Student: What surface of the target does this antibody Fv cover?

Tutor: A mostly helical face of the cyclic-phosphate processing Receiver domain-containing protein from Rubrobacter, where hydrophobic side chains lie among glutamates and arginines. The structures and outcomes here all come from computer models, and none has been checked by experiment.

Student: The target sequence is: METRNQNAAESPVRLWLDDLRPVPDGWTWVKTVEEAVSLIENGRVAEASLDHDLGEGTQEGHRLVLWMAEHGLWPSEAISVHSSNPPGAERMCAVIERYGPYRRIRGTRRFVAVM

The starting design is: VH: EVQLVQSGAEVKKPGASVKVSCKASGYDFEYSIMYWVRQAPGQGLEWIGEIDAWDGKTNFNEKFKSRATLTVDTSTSTAYLELSSLRSEDTAVYYCARGLNFSYWGQGTLVTVSS VL: DIQMTQSPSSLSASVGDRVTITCKASQNINNWLAWFQQKPGKAPKGLIYSASSLQSGVPSRFSGSGSGTDFTLTISSLQPEDFATYYCQQQYSGRWTFGQGTKVEIK

Co-folded model of the target and the binder:
Amino acid sequence: METRNQNAAESPVRLWLDDLRPVPDGWTWVKTVEEAVSLIENGRVAEASLDHDLGEGTQEGHRLVLWMAEHGLWPSEAISVHSSNPPGAERMCAVIERYGPYRRIRGTRRFVAVM
Amino acid sequence: EVQLVQSGAEVKKPGASVKVSCKASGYDFEYSIMYWVRQAPGQGLEWIGEIDAWDGKTNFNEKFKSRATLTVDTSTSTAYLELSSLRSEDTAVYYCARGLNFSYWGQGTLVTVSS
Amino acid sequence: DIQMTQSPSSLSASVGDRVTITCKASQNINNWLAWFQQKPGKAPKGLIYSASSLQSGVPSRFSGSGSGTDFTLTISSLQPEDFATYYCQQQYSGRWTFGQGTKVEIK
Repeated sequence: METRNQNAAESPVRLWLDDLRPVPDGWTWVKTVEEAVSLIENGRVAEASLDHDLGEGTQEGHRLVLWMAEHGLWPSEAISVHSSNPPGAERMCAVIERYGPYRRIRGTRRFVAVM
Repeated sequence: EVQLVQSGAEVKKPGASVKVSCKASGYDFEYSIMYWVRQAPGQGLEWIGEIDAWDGKTNFNEKFKSRATLTVDTSTSTAYLELSSLRSEDTAVYYCARGLNFSYWGQGTLVTVSS
Repeated sequence: DIQMTQSPSSLSASVGDRVTITCKASQNINNWLAWFQQKPGKAPKGLIYSASSLQSGVPSRFSGSGSGTDFTLTISSLQPEDFATYYCQQQYSGRWTFGQGTKVEIK
């Protein structure tokens, strides 16, 4: 009995939310909160790394984290905050730690799923 | 259960100020954003502004920015809207609302401005 | 600011009718559109968020569709408790603008 190899299009998404900083290899780049929400709603996001400051005229990254908390929809494996805005990053980490299904990696802004 | 209980109706003269309170329960007040919306008699809904209970940061509809003040008291889980230099066109029901989807609303506070 | 234009301003309908209300944004708001129901003397109640997602406890006769600038709320079979005013709201930009409302009245 032989099974076909799974299509790479079914691979989990690793989401990079940043309006300026270049995306790491193998990650999906989005620049706005609404783009990130669209991917997270589909249940395909395994990991996300989030900036806070996303440019004028659009929502900041902490509102994405609030949205995830209100809807109970989270990346399945991990979430990180890579913002250089300390008050914004602290806000996001506080919400992730309070409501997200994760444990914080000590000394970092990275949170990994508790399972 | 989330509840927002607002202060009672007010009657004011033009040029006065009004302060409306909104006491919240059933959620983590300091982790959430409180919105203020008004509705003039027979008219639609108009967003006034918002306050983040985390740090007190506010955003306003430009129409109200010079006359509206939003505050929170986290020790009593209460949000306040103060509107100064009242005019007859400020006669409206004033609502507090909670959550990014405006999912929970106070019962409304009628403010009547008449000479 | 993002303007939300809602139509019609009012409509008359009978119980069992299919009712359609439209909302147009002055710029692309993707799917960041909510619908609210308001009965006289009451605060608004959320029906739909993200253009088509039903709020918990909202009957399945309510549905939302659209994206970009053009959005629709549909009530598939109007019930007596559905006579109310309906508002759309953009949730894309920090001004959270509402439409002018559509009053649904009994014929």

How do we name the residues?

Tutor: H: and L: mark the binder's heavy and light chains, and target residues have no prefix. Numbering is sequential along each chain.

Student: The first step makes three mutations: I to F at position H:33, N to K at L:31 and W to Y at L:32. H:I33 rests on L66, L:N31 grazes E41, and L:W32 covers V33, E34, V37 and W67. What happens?

Tutor: The variant ranks far lower than the start, which remains our baseline, the best design so far. It has no reliable modelled pose, so contacts cannot tell us which mutation is responsible.

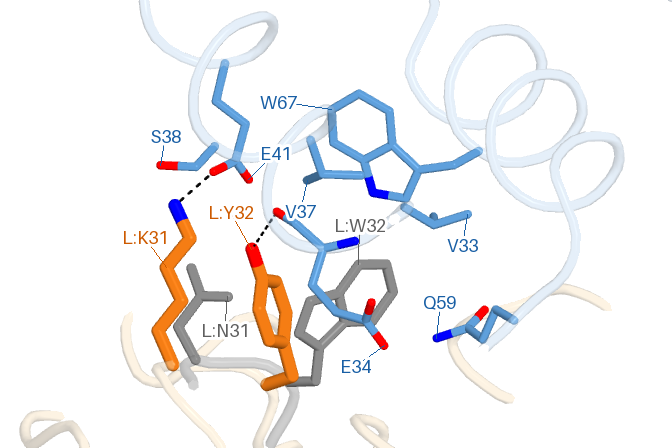
W to Y at L:32 and N to K at L:31 near E34, V37, E41 and W67, with old side chains gray, new ones orange and target residues blue. Throughout, dashed lines are the polar contacts of just the one model drawn; a bond that most other predictions lack is treated as absent in the text.

Student: What about Y to R at position L:92? This CDR-L3 tyrosine lies against E34 and makes a backbone hydrogen bond to Q59.

Tutor: That ranks lower, so tyrosine stays. Arginine keeps both contacts and forms no salt bridge with E34, despite their opposite charges. The contacts leave the drop unexplained.

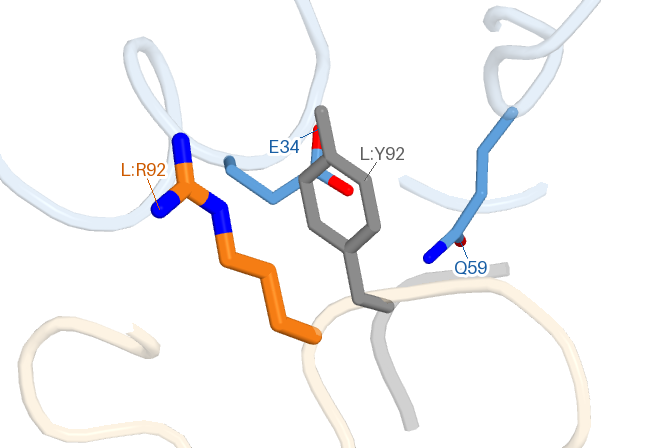
Y to R at L:92, beside E34 and Q59.

Student: Next come L to F at position H:100, N to Y at H:101 and S to L at L:50. In CDR-H3, H:L100 nestles against R63, L66, W67 and E70, and H:N101 hydrogen-bonds to H71. L:S50 just reaches E41.

Tutor: Together they rank far lower and are dropped. No dependable pose emerges. Three larger side chains may crowd the interface, but their effects cannot be separated.

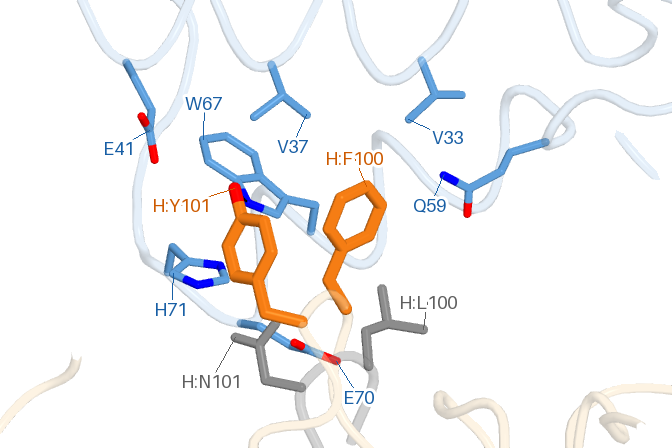
L to F at H:100 and N to Y at H:101, near W67, E70 and H71.

Student: And I to Y at position H:33, Y to H at L:49 and S to R at L:50? The isoleucine touches L66, the framework tyrosine leans on H71, and the serine brushes E41.

Tutor: This ranks higher, and all three mutations enter the baseline. H:Y33 hydrogen-bonds to the target's H62 while lying against R63 and L66. L:H49 hydrogen-bonds to H71, and L:R50 forms a salt bridge with E41, although L:W32 loses V33. Giving polar target residues matching partners probably helps, but no single mutation can take the credit.

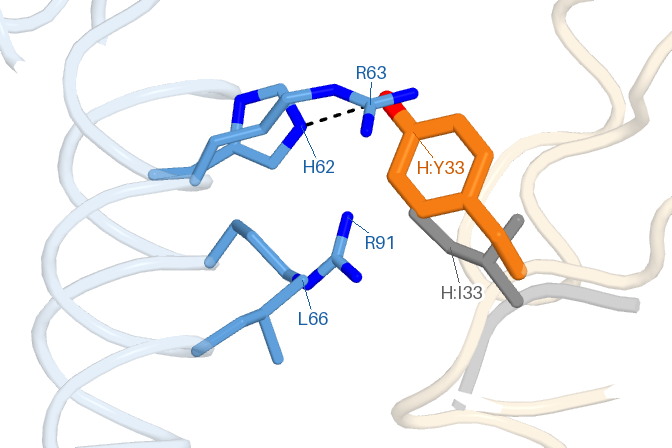
I to Y at H:33, among H62, R63, L66 and R91.

Student: From there, take W to Y at position H:54, L to F at H:100 and W to Y at L:32. H:W54 sits on R91 and A94, H:L100 on L66, W67 and E70, and L:W32 on E34, V37 and W67.

Tutor: The result ranks far lower, and the baseline holds. Its placement on the target is uncertain. Shrinking two tryptophans may remove useful packing, though the leucine changes too.

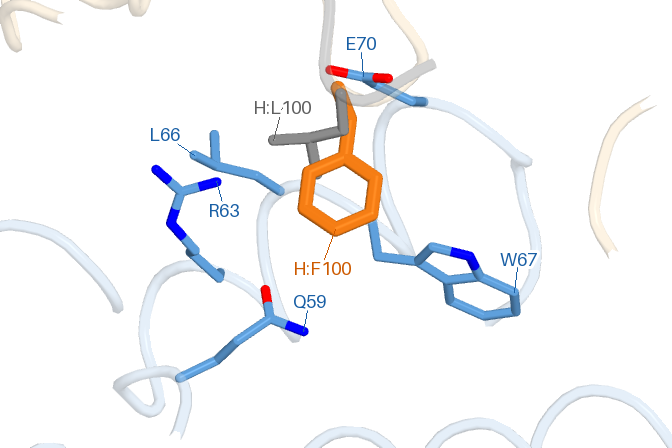
L to F at H:100, overlaid on the earlier design's pose near R63, L66, W67 and E70.

Student: What does Y to F at position H:33 do alone? The tyrosine contacts R63 and L66 and hydrogen-bonds to H62.

Tutor: It ranks far lower, without a convincing pose, so tyrosine stays. Only the hydroxyl is removed. Since the starting isoleucine manages without one, my inference is that an aromatic ring reaching this far toward H62 needs a polar tip.

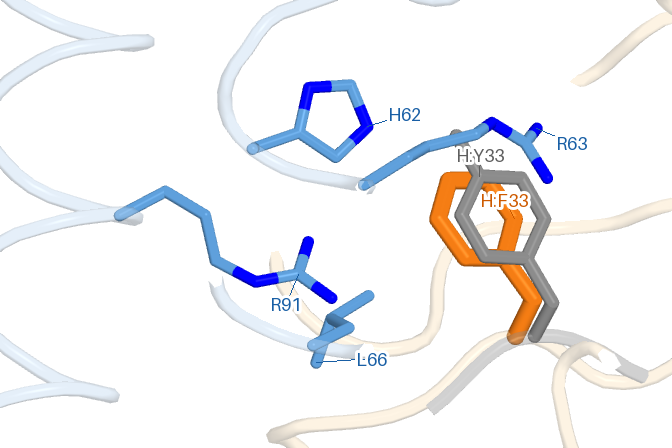
Y to F at H:33, with H62, R63 and L66.

Student: Also in CDR-H1, consider Y to P at position H:31. The tyrosine spreads over A94, V95, R98 and Y99, with a backbone hydrogen bond to R91.

Tutor: Proline ranks far lower and is discarded. It touches only Y99, and L:W32 loses W67 as well. The small ring cannot cover the same stretch of helix, and its constrained backbone may also reshape the loop.

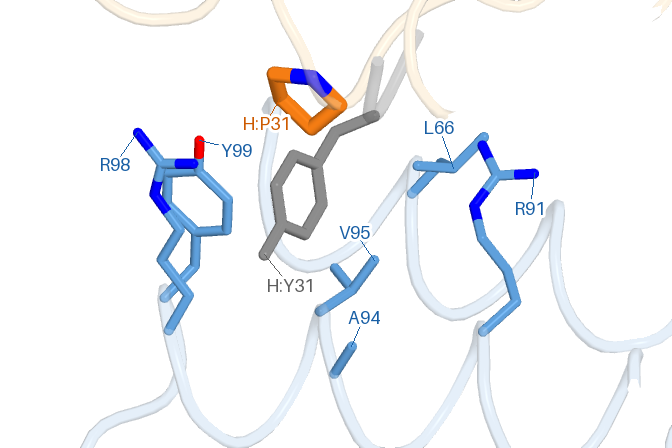
Y to P at H:31, facing R91, A94, V95, R98 and Y99.

Student: How about L to E at position H:100 with H to R at L:49? The leucine meets L66, W67 and E70, and the histidine hydrogen-bonds to H71.

Tutor: The pair ranks about level, leaving the baseline unchanged. H:E100 gains a salt bridge with R63 and keeps L66 and the backbone bond to E70, but loses W67. L:R49 still bonds to H71 and adds a salt bridge with E41. The new charge pairs may merely offset the lost packing and the cost of shedding water.

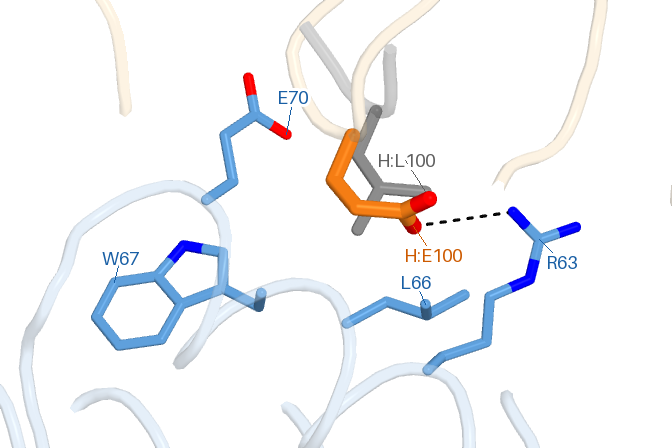
L to E at H:100, beside R63, L66, W67 and E70.

Student: Then Y to K at position H:35 and G to F at H:99? H:Y35 hydrogen-bonds to R63, while H:G99 hardly reaches E70.

Tutor: That step ranks far lower and is set aside, with no trustworthy pose. Lysine could repel R63, and phenylalanine may not fit where glycine sits. Either or both could matter.

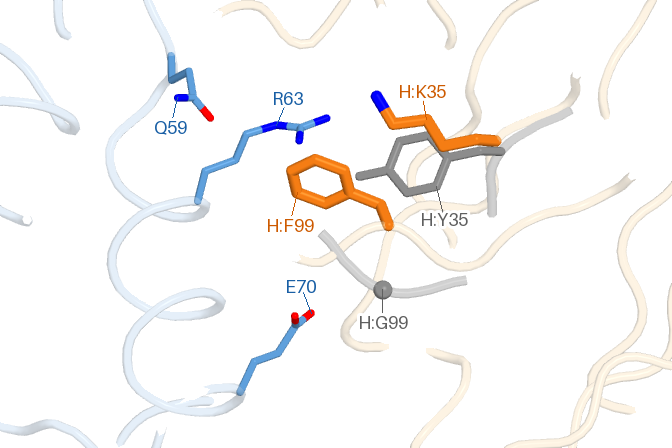
G to F at H:99 and Y to K at H:35, overlaid on the earlier design's pose near Q59, R63 and E70.

Student: Another step combines W to I at position H:54, L to F at H:100 and N to H at H:101. The tryptophan covers R91 and A94, the leucine meets L66, W67 and E70, and the asparagine now only skims E70 and H71.

Tutor: It ranks about the same and is not carried forward. H:F100 fits against R63, L66, W67 and E70, H:H101 hydrogen-bonds to H71, and H:D55 gains a salt bridge with R91. However, H:I54 makes only faint contact, and H:Y31 and H:Y33 lose their hydrogen bonds. Gains and losses seem to cancel. Phenylalanine at H:100 can therefore be accommodated, at least with these companions.

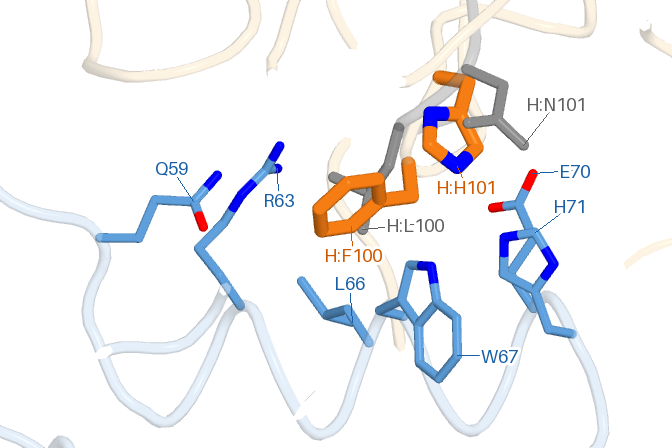
L to F at H:100 and N to H at H:101, near R63, L66, W67, E70 and H71.

Student: What of N to S at position L:31 and R to P at L:95? Neither residue touches the target consistently in the baseline.

Tutor: The variant ranks higher, so both are kept. L:S31 only grazes E34, and L:P95 has no lasting contact. Their neighbours change more: E34 gains packing from L:N30, a hydrogen bond from L:W32 and a salt bridge from L:R50, while losing L:Y92. One or both mutations may settle the light-chain loops around E34.

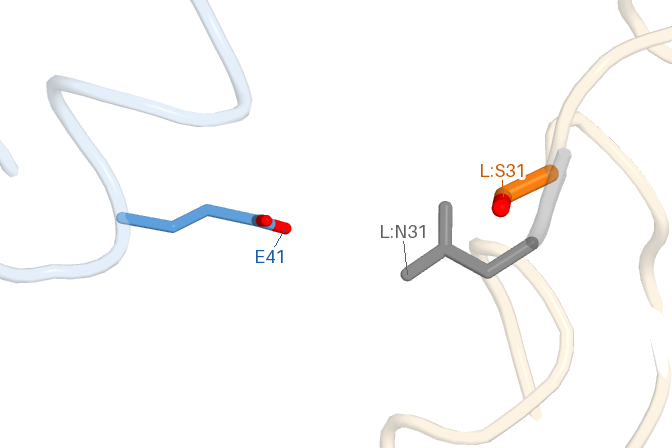
N to S at L:31, shown with E41.

Student: Now take D to Y at position H:28, Y to R at H:33 and Y to I at H:35. H:D28 forms a salt bridge with R98 and a hydrogen bond with Y99. H:Y33 engages H62 and L66, and H:Y35 lightly touches R63.

Tutor: These rank far lower, and none is kept. The pose is unresolved, but removing a salt bridge and putting a positive charge near R63 are both plausible causes.

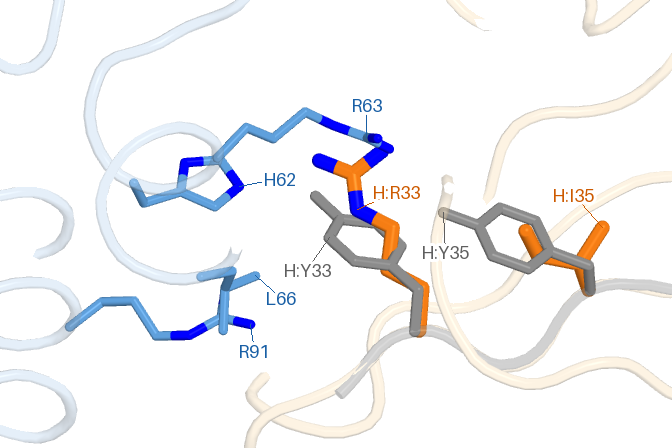
Y to R at H:33 and Y to I at H:35, overlaid on the earlier design's pose near H62, R63 and L66.

Student: And W to Y at position L:32 by itself? This CDR-L1 tryptophan now covers V33, V37 and W67 and hydrogen-bonds to E34.

Tutor: Tyrosine ranks far lower, so tryptophan remains. L:Y32 touches E34 and bonds to its backbone but loses the hydrophobic patch, and L:H49 loses its bond to H71. The larger indole seems necessary to span that patch. This may also contribute to the drops in both earlier combinations containing this mutation.

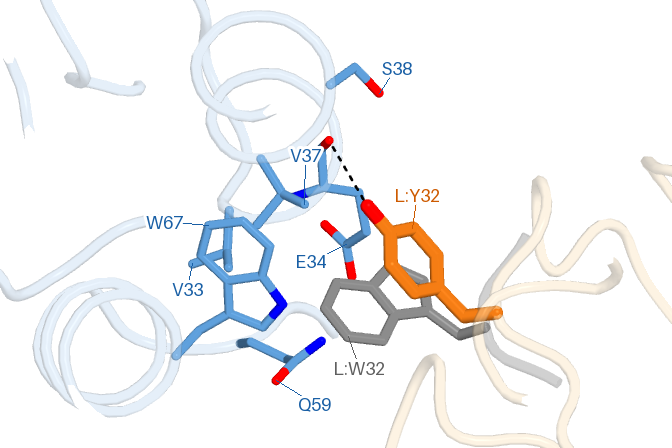
W to Y at L:32, against V33, E34, V37 and W67.

Student: What about W to Y at position L:96, where the CDR-L3 tryptophan lies against R63?

Tutor: The rank is essentially unchanged, and the baseline stands. Tyrosine only brushes R63, which suggests that this packing contributes little. The same substitution can matter very differently at two sites.

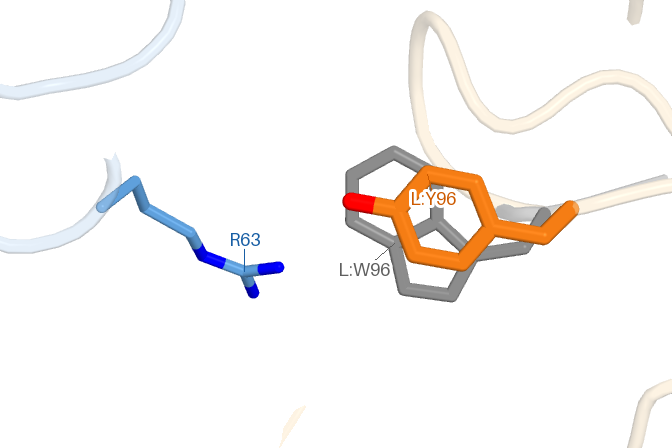
W to Y at L:96, next to R63.

Student: How does Y to D at position H:33 fare? The tyrosine still bonds to H62 and rests on L66.

Tutor: It ranks far lower and is rejected, with no reliable placement. Aspartate is probably too short to replace the tyrosine hydroxyl, and it puts a charge beside hydrophobic L66. Polarity alone appears insufficient.

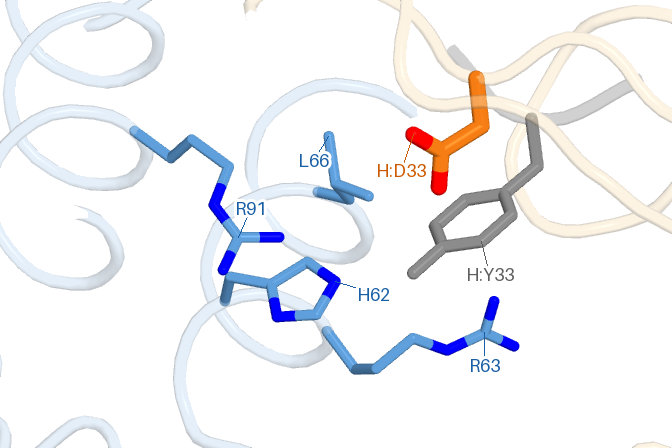
Y to D at H:33, near H62, R63 and L66.

Student: Next is Y to F at position L:92. In this baseline, the tyrosine only skims G57 and Q59.

Tutor: The two rank about equally, so tyrosine is retained. L:F92 makes a backbone hydrogen bond to Q59, which needs no side-chain hydroxyl. That group seems dispensable here, unlike at H:33.

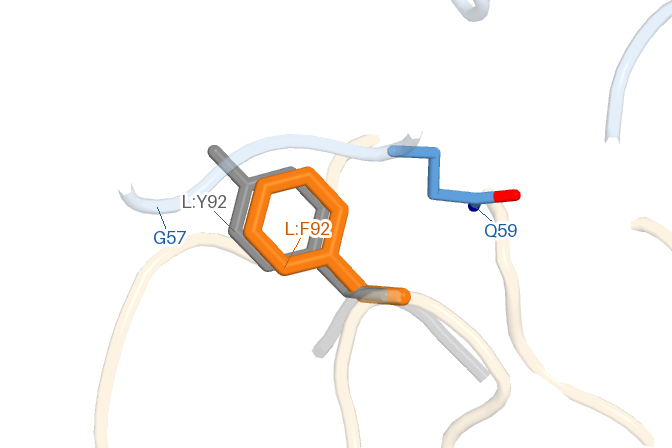
Y to F at L:92, beside G57 and Q59.

Student: What happens with R to S at position L:50? This CDR-L2 arginine forms salt bridges with E34 and E41 and lies across V37.

Tutor: Returning to serine ranks lower, so arginine stays. Serine scarcely reaches E41. L:W32 also loses its bond to E34 and L:W96 its packing on R63, although L:Y92 regains E34 and Q59. This isolates one of the three mutations adopted together earlier, and suggests that a long, positive side chain suits these glutamates.

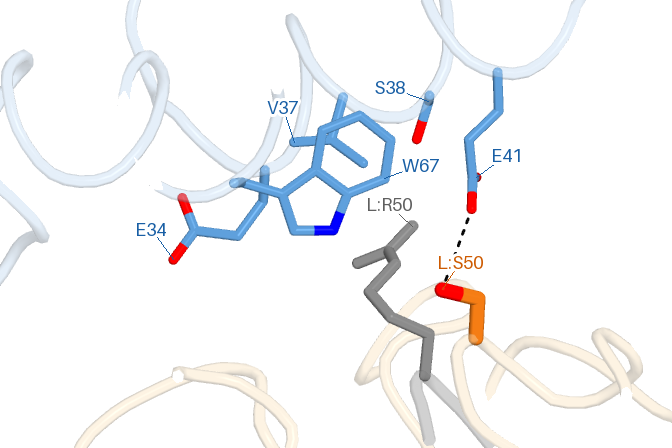
R to S at L:50, facing E34, V37 and E41.

Student: And N to Y at position L:30, where the CDR-L1 asparagine sits against E34?

Tutor: That ranks higher and becomes the baseline. Tyrosine also sits against E34, and L:Y92 recovers its backbone bond to Q59. A broader ring may cover E34 better, but the contacts explain the gain only partly.

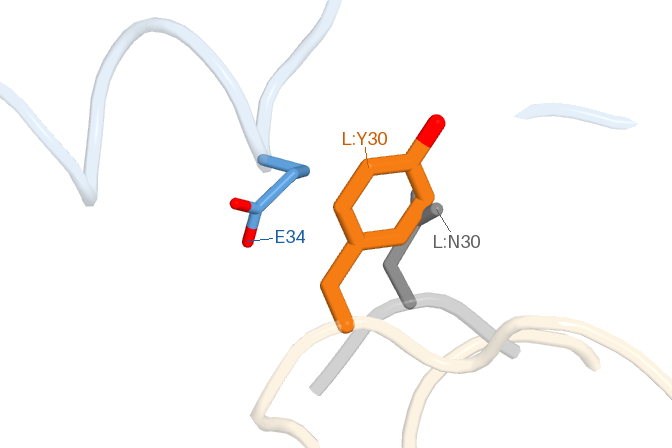
N to Y at L:30, beside E34.

Student: Which design is best overall?

Tutor: This baseline, which ranks far higher than the start. It carries I to Y at H:33, N to Y at L:30, N to S at L:31, Y to H at L:49, S to R at L:50 and R to P at L:95.

Its sequence is: VH: EVQLVQSGAEVKKPGASVKVSCKASGYDFEYSYMYWVRQAPGQGLEWIGEIDAWDGKTNFNEKFKSRATLTVDTSTSTAYLELSSLRSEDTAVYYCARGLNFSYWGQGTLVTVSS VL: DIQMTQSPSSLSASVGDRVTITCKASQNIYSWLAWFQQKPGKAPKGLIHRASSLQSGVPSRFSGSGSGTDFTLTISSLQPEDFATYYCQQQYSGPWTFGQGTKVEIK

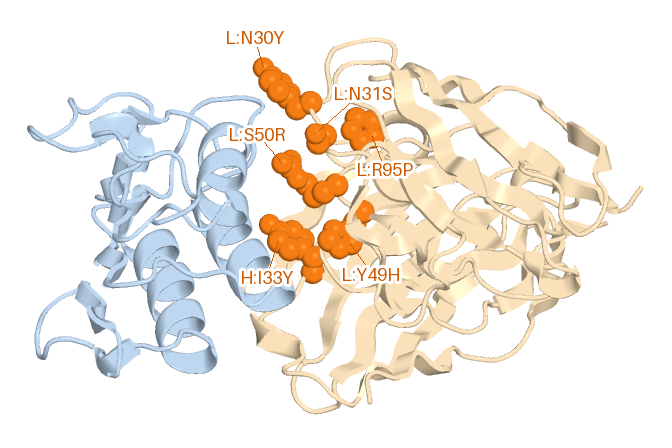
The whole final complex, with the target pale blue, the binder pale orange and side chains that differ from the start as orange spheres.

Student: So what does this target want from a binder?

Tutor: The predictions favor three aromatic anchors: tyrosine at H:31 across A94, V95, R98 and Y99, tyrosine at H:33 reaching over L66 to H62, and tryptophan at L:32 on V37 and W67. They also favor arginine at L:50 between E34 and E41, and tyrosine at L:30 against E34. L:H49, L:S31 and L:P95 belong to the best design, but their individual contributions are unknown.

Acidic H:D28, H:E50 and H:D52 pair with R98, R63 and R91 respectively in the model, though no step isolates them. There is some latitude for other aromatics at L:92 and L:96, and for changes at H:100 in certain combinations.

For predicted binding, avoid proline at H:31, phenylalanine or aspartate at H:33, tyrosine at L:32, serine at L:50 and arginine at L:92. Be wary, too, of positive charges near R63, although that evidence comes only from combined mutations.